The target is an anti-sigma factor antagonist from Pseudonocardiaceae.

Target sequence: MSDNDVVQIELERHESAVTVAHVTGDIDLASADVFRERLADTLTSGDAFVLDLDGVTFMGSLGFSALVEAHHETERRNIRWGIVAGSSPISRPLKITGLEQVLPIYPSVPDALAALAISTAE

Starting minibinder: SIIHTEEERQEAIRMIAKYRRRLINGLIKGKATMAGVKYNLAKLLGYMEMFDEFKVEDLVAAQ

In silico complex, binder last:
């Protein structure tokens, strides 16, 4: 199994100028750098975005570190985002760690997009 | 696989609650370094791997 073949990120441009990044596969030692780099690229645009993690089958500590780094950057740059983890196995670690209290977690892409649309109207 | 005493389980719960508080406070208050945040996160996840039966209710009870 090659490192790059275990994680894939597909970008979808939405009508409200929001990008949805659909992540699939494992985020582990072999793929965490790719995940972090693609997150950083998405943040560079400064546009609102949704990080869809429902397709993620495993996330190790480096993956959670990347989410925390992204949170810090979104706060610093006032970037609007949402994370979808409703049916992913990472939802339980997010609850136990308490990260769901800090990160903008939604149960679905439509829910995340709706939340971003409301905040954009302000 | 791994055999745990109740004392070991309760200590793990206390440590998870401790690092959970540090992690979340560091993120909300904005005073923690990213290195410190990552350290607390790594410690927290390490304890969670030792016991895969934790529930949020256990952490609330441990303070």
């Amino acid at each position: 199994m090659s490192d790059n073949d275990v994680v894939q990120i597909e970008l979808e441009r939405h009508e409200s100028a929001v990008t949805v990044a659909h992540v699939t596969g494992d985020i582990d030692l072999a793929s965490a750098d790719v995940f972090r780099e693609r997150l950083a690229d998405t943040l560079t645009s400064g546009d609102a975005f949704v990080l869809d993690l429902d397709g993620v089958t495993f996330m190790g500590s480096l993956g959670f570190s990347a989410l925390v780094e992204a949170h810090h950057e979104t706060e610093r740059r006032n970037i609007r985002w949402g994370i979808v983890a409703g049916s992913s196995p990472i939802s339980r670690p997010l609850k136990i760690t308490g990260l769901e209290q800090v990160l903008p977690i939604y149960p679905s892409v439509p829910d995340a997009l709706a939340a971003l649309a409301i905040s954009t109207a302000e | 696989s791994i055999i745990h005493t109740e004392e070991e389980r309760q200590e793990a719960i206390r440590m998870i609650a401790k690092y959970r508080r540090r992690l979340i406070n560091g993120l909300i208050k904005g005073k923690a370094t990213m290195a410190g945040v990552k350290y607390n996160l790594a410690k927290l996840l390490g304890y969670m791997e030792m016991f895969d039966e934790f529930k949020v209710e256990d952490l609330v009870a441990a303070q």

All structures and shifts in binding described here come from computation, with nothing measured at the bench.

## Round 1: L41N

Swapping L41 for asparagine in the binder's second helix makes the modelled interaction much weaker. Leucine rests against target F64, whereas the variant cannot be placed reliably on the target. A polar amide is probably a poor partner for that aromatic surface. The starting design remains the template, the design on which the next swap is made.

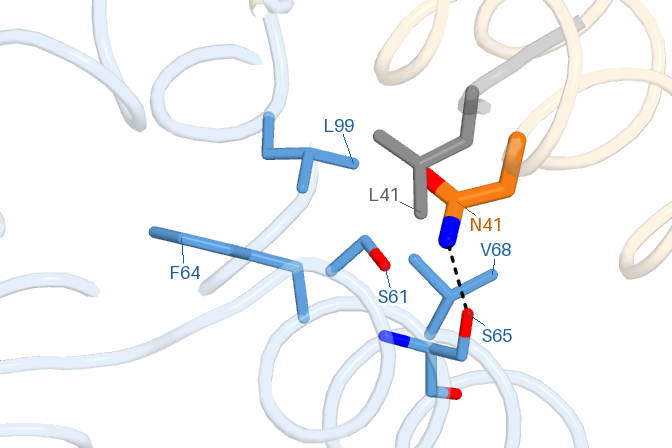
L41N beside target S61, F64, S65, V68 and L99, with the old side chain in gray, the new one in orange and target residues in blue. The close-ups each come from a single predicted structure, whose polar contacts are dashed; the text counts only contacts that most of the models share.

## Round 2: L44I

With L44I, also in helix 2, the modelled interaction gets stronger. Both isomers lie against target T97, but the surrounding contacts shift. Binder V37 gains target V68, and binder L41 gains T97. Binder M34 trades target V68 and H72 for S65, while binder K38 stops packing against target E69. Isoleucine branches closer to the backbone, which may seat the helix differently. I44 joins the template.

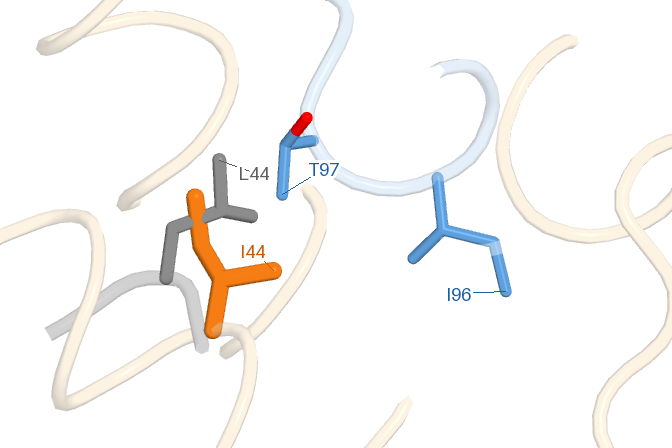
L44I next to target I96 and T97.

## Round 3: M48W

Further along helix 2, M48W sharply weakens the modelled interaction. Methionine fits against target R92, P93 and I96, and with tryptophan no credible binding arrangement emerges. The site likely accommodates a slim, flexible chain more easily than a rigid double ring. M48 stays.

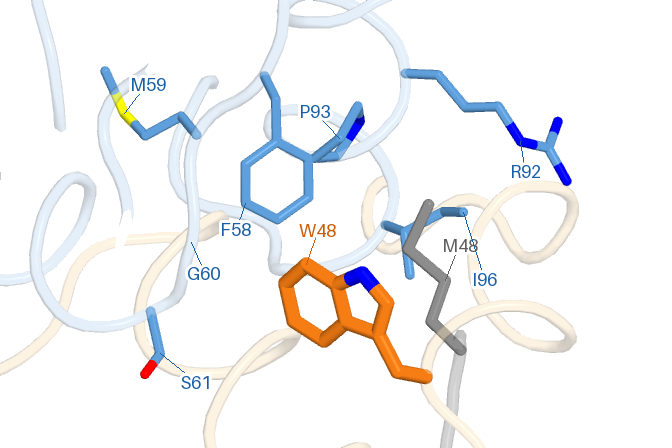
M48W overlaid on the template's pose, among target F58, M59, G60, S61, R92, P93 and I96.

## Round 4: I24V

The helix 1 swap I24V leaves the modelled interaction about the same. Isoleucine reaches target G98, L99 and V102, while the shorter valine keeps only G98. Elsewhere, binder M34 regains target V68. The extra reach seems dispensable, but without a gain the template keeps I24.

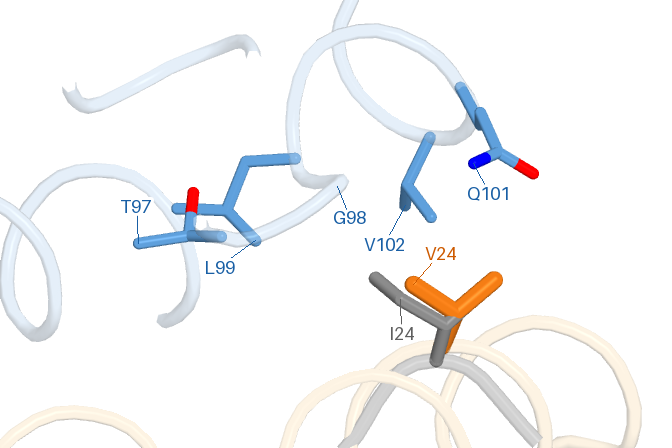
I24V with target T97, G98, L99, Q101 and V102.

## Round 5: I44Q

Back in helix 2, I44Q gives a far weaker modelled interaction and is dropped. Isoleucine sits against target T97, but the glutamine variant has no dependable pose. Since leucine and isoleucine both support a complex, this position appears to need a nonpolar side chain.

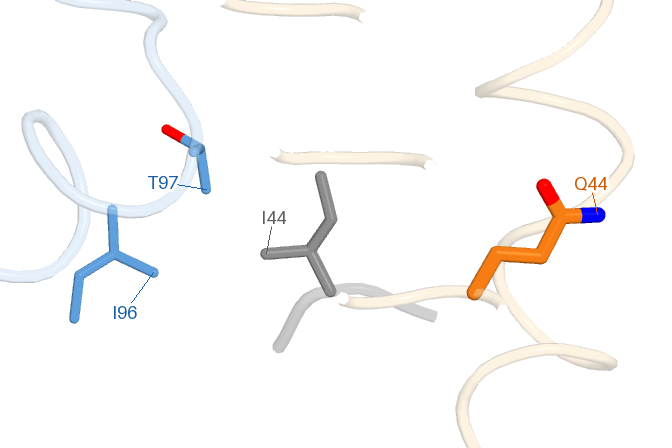
I44Q superimposed on the template's pose, near target I96 and T97.

## Round 6: R20L

The modelled interaction weakens greatly when R20 in binder helix 1 becomes leucine. Arginine hydrogen-bonds to the backbone of target K95 and I96 and lies along T97 and G98, where a target helix ends. Leucine's side chain cannot donate such bonds, which may be why the variant's placement becomes uncertain. R20 is retained.

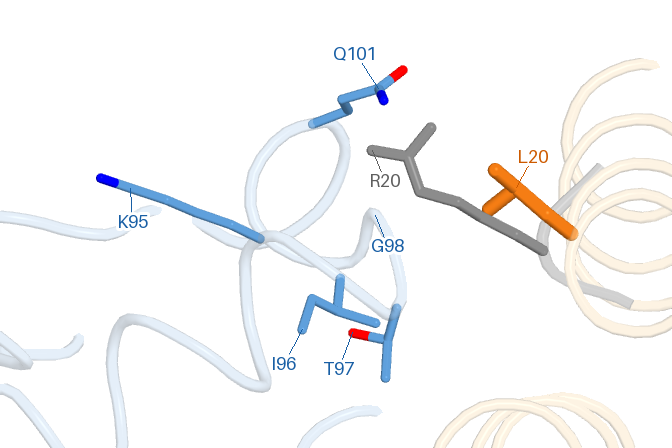
R20L laid over the template's pose, with target K95, I96, T97, G98 and Q101.

## Round 7: K38E

Reversing a charge in helix 2 with K38E makes little difference to the modelled interaction. Lysine only grazes target S65, and glutamate brushes S61, L62 and S65. Although binder K38 forms a salt bridge with target E69 in the starting design, its charge seems unimportant in this template. The swap is not kept.

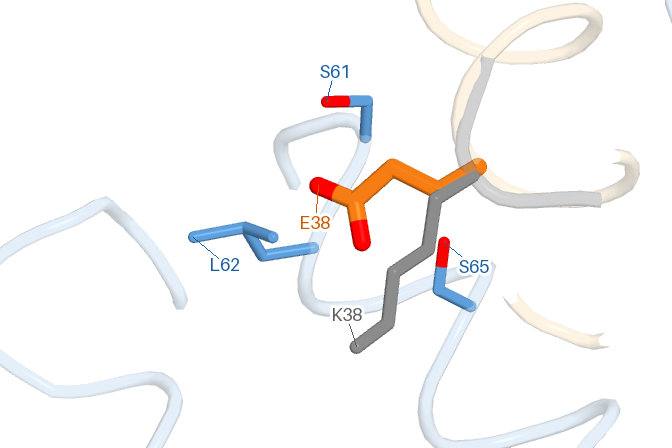
K38E near target S61, L62 and S65.

## Round 8: D52P

D52P, in the binder loop after helix 2, strengthens the modelled interaction. Aspartate and proline both merely skim target R92. Binder V56 gains contact with R92, while binder R20 loses its bond to target K95 and binder L45 loses touch with target T97. These contacts do not readily explain the gain; proline may help by restricting the loop's shape. The template now carries I44 and P52.

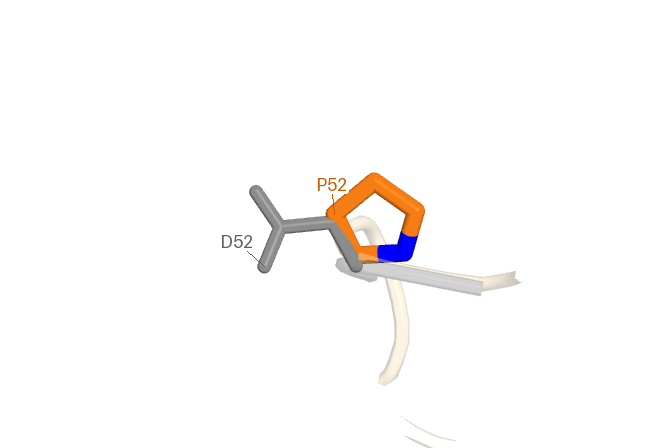
D52P, with no target residue close enough to be drawn.

## Round 9: I24V

On the updated template, I24V again leaves the modelled interaction essentially unchanged. Valine holds target G98 and gives up L99 and V102, as binder L23 picks up target T97 and binder M34 picks up target V68. These small adjustments may offset the missing methyl group. I24 remains.

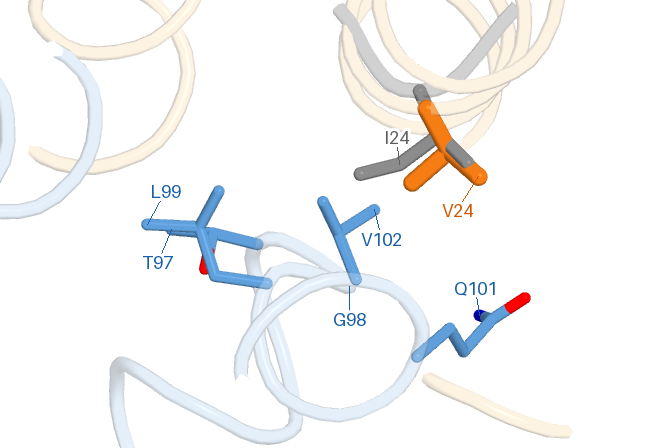
I24V alongside target T97, G98, L99, Q101 and V102.

## Round 10: F54V

The modelled interaction holds steady with the loop swap F54V. Either residue hydrogen-bonds to target R92 through its own backbone, so the ring is apparently unnecessary. Binder R20, I44 and L45 gain contacts with target K95, I96 and T97, respectively, and binder V56 leaves R92. The template keeps F54.

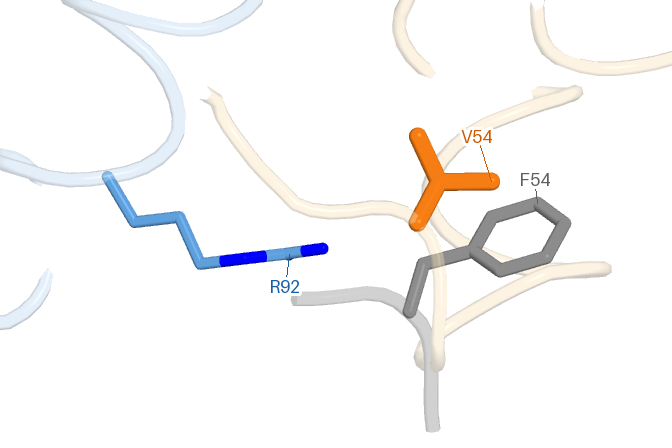
F54V beside target R92.

## Round 11: R20L

Repeated with P52 in place, R20L once more makes the modelled interaction far weaker. Here arginine bonds to the backbone of target I96 and rests on T97 and G98, and the leucine variant again lacks a convincing pose. The altered loop evidently cannot make up for losing R20, which stays.

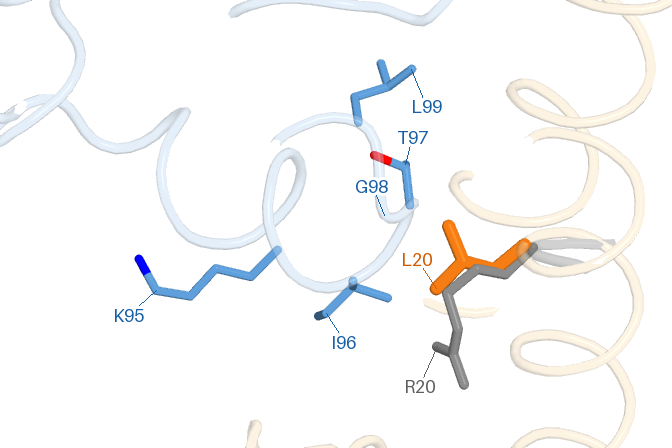
R20L overlaid on the template's pose, by target K95, I96, T97, G98 and L99.

## Round 12: L41F

Putting a ring into helix 2 with L41F weakens the modelled interaction severely. Leucine contacts target F64, S65 and T97. Phenylalanine keeps F64 and T97, loses S65, and adds S61 and L99, yet that wider reach may come with crowding. Taken with L41N, this suggests that the site selects for both nonpolar character and size. L41 is kept.

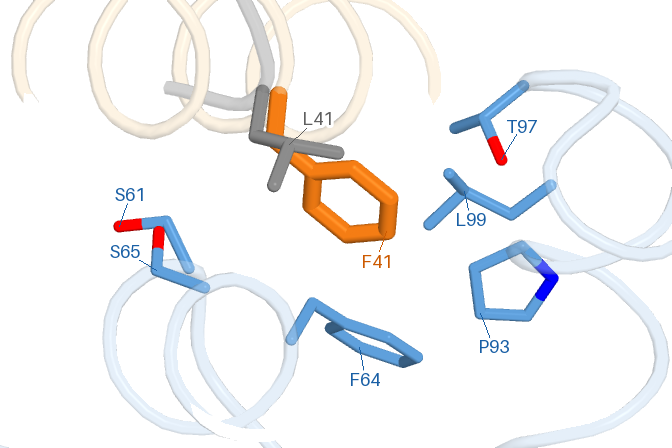
L41F among target S61, F64, S65, P93, T97 and L99.

## Round 13: L45M

One helical turn further on, L45M yields a modelled interaction of similar strength. Methionine preserves leucine's contacts with target S61 and F64 and extends to G60, while binder M48 slips away from target R92. Either medium-sized nonpolar chain seems to cover this patch adequately, and the template stays with L45.

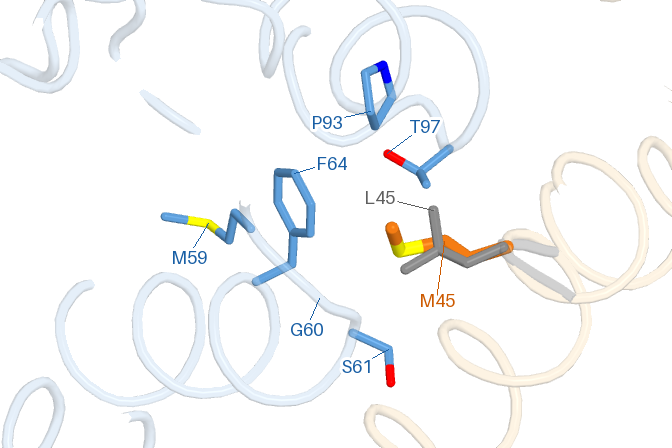
L45M with target M59, G60, S61, F64, P93 and T97.

## Round 14: L59V

In helix 3, L59V has no clear effect on the modelled interaction. Leucine leans on target I96, which valine scarcely reaches. Binder M48 and V56 lose contact with target R92, but hydrogen bonds appear between the binder's P52 backbone and R92, and between binder R20 and target K95. Close packing by L59 looks optional, though it stays in the template.

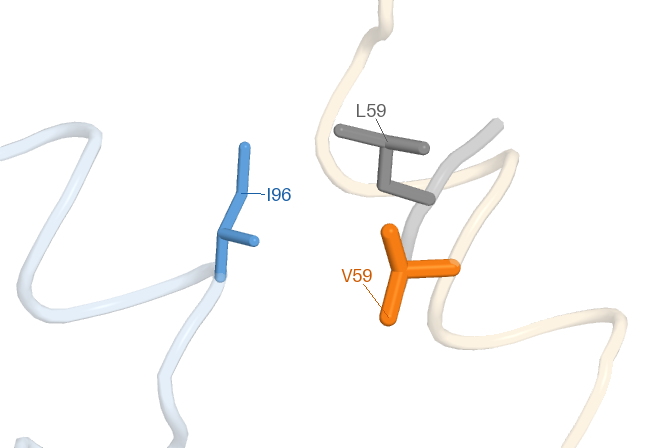
L59V next to target I96.

## Round 15: P52W

Replacing the binder's loop proline with tryptophan, P52W, makes the modelled interaction weaker. Where proline hardly meets target R92, tryptophan's backbone hydrogen-bonds to it. Binder R20, I44 and L45 also gain contacts, but M48 and V56 come away from target R92. Proline outperforms both aspartate and tryptophan, consistent with loop restraint mattering more than an added bond. P52 stays.

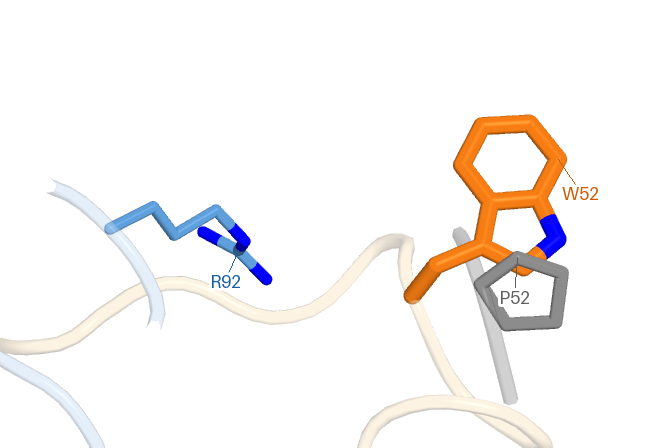
P52W near target R92.

## Round 16: V56W

A weaker modelled interaction follows V56W in helix 3. Valine nestles against target R92, K95 and I96, whereas tryptophan retains only I96. Binder M48 also loses target R92 and binder L59 loses I96, although binder R20 recovers its bond to K95. The large ring probably disturbs the local fit, and V56 is retained.

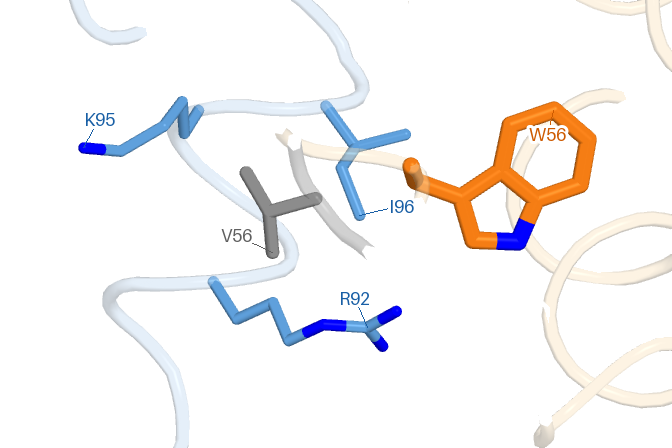
V56W with target R92, K95 and I96.

## Round 17: F54I

F54I, in the binder loop, neither clearly strengthens nor weakens the modelled interaction. The backbone bond to target R92 survives. Binder P52 adds its own backbone bond to R92 as binder V56 loses contact there, and binder R20 bonds to target K95 again. As with valine, the side chain seems to matter little, and the swap is set aside.

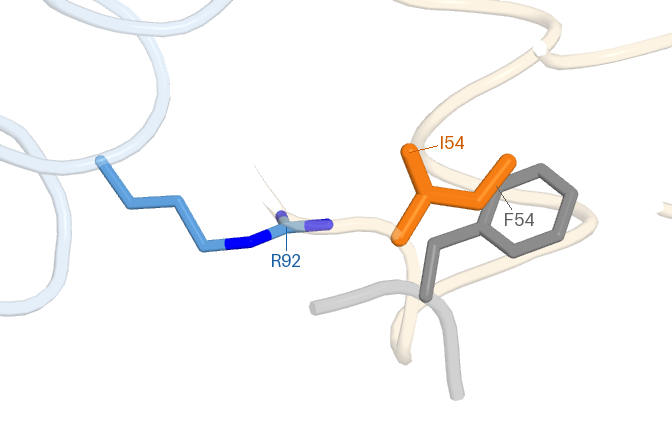
F54I alongside target R92.

## Round 18: F54E

With a negative charge at the same position, F54E, the modelled interaction stays about level. Glutamate preserves the backbone bond to target R92, with no salt bridge seen. Binder I16 and I44 gain contact with target I96 while binder L59 loses it, and binder R20 regains target K95. This again points to a role for the main chain. F54 remains.

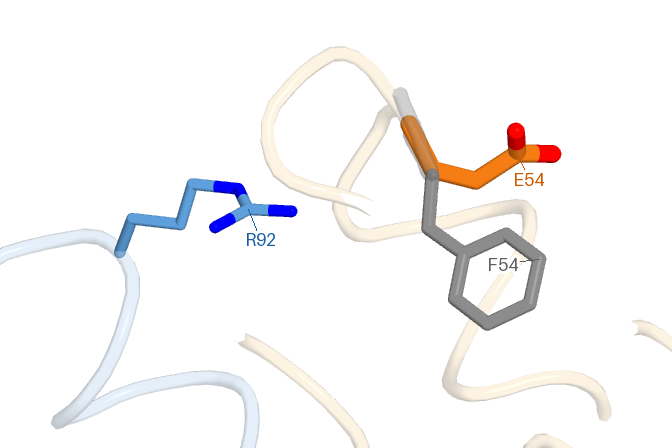
F54E next to target R92.

## Round 19: L27R

L27R in helix 1 leaves the modelled interaction much weaker. Arginine keeps leucine's contact with target V102 and adds a salt bridge to target E75. However, binder I24 loses target L99 and V102, and binder M48 loses target R92, despite new contacts from binder R20, L23 and L41. Bringing a charge into this nonpolar patch likely costs more than the salt bridge returns. L27 stays.

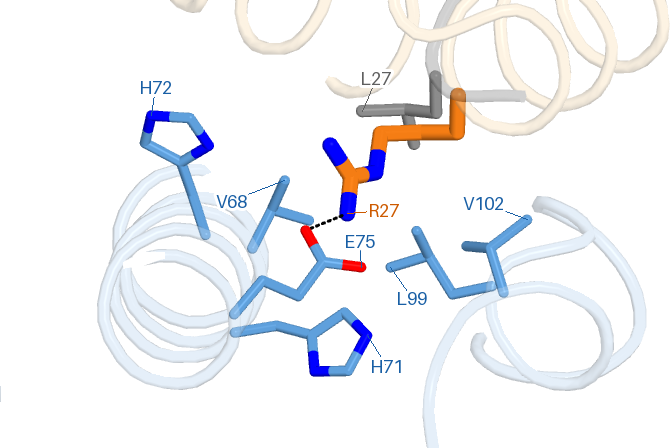
L27R among target V68, H71, H72, E75, L99 and V102.

## The final design

The best design in the series carries L44I and D52P, and its modelled interaction is far stronger than the starting design's, with a confidently predicted interface.

Final sequence: SIIHTEEERQEAIRMIAKYRRRLINGLIKGKATMAGVKYNLAKILGYMEMFPEFKVEDLVAAQ

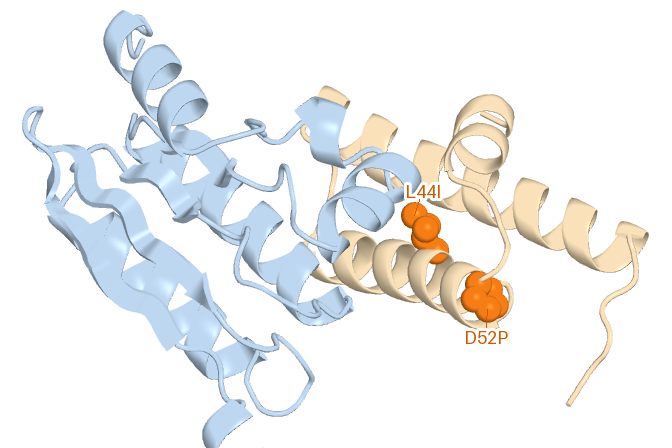
The whole final complex, with the target in pale blue, the binder in pale orange and the side chains that differ from the start as orange spheres.

## What this target wants

The predictions favor a binder that lays moderately sized nonpolar side chains over target F64 and the stretch from P93 to V102. Binder helix 2 supplies much of this surface, with leucine preferred at 41, isoleucine at 44, leucine or methionine at 45, and methionine at 48. In helix 1, they favor leucine at 27 against target V102, and arginine at 20 to hydrogen-bond with the target backbone at I96.

Near target R92, the preferred binder residues are proline at 52, perhaps for its rigidity, and a compact valine at 56. Binder position 54 contacts the target through its backbone and accepts aromatic, branched or acidic side chains. Valine at 24 or 59 and glutamate at 38 are each tolerated too.

The swaps to avoid, on these predictions, put polar amides at binder positions 41 or 44, bulky rings at 41, 48, 52 or 56, leucine at 20, or arginine at 27. An added hydrogen bond or salt bridge does not guarantee stronger predicted binding, especially when the surrounding packing suffers.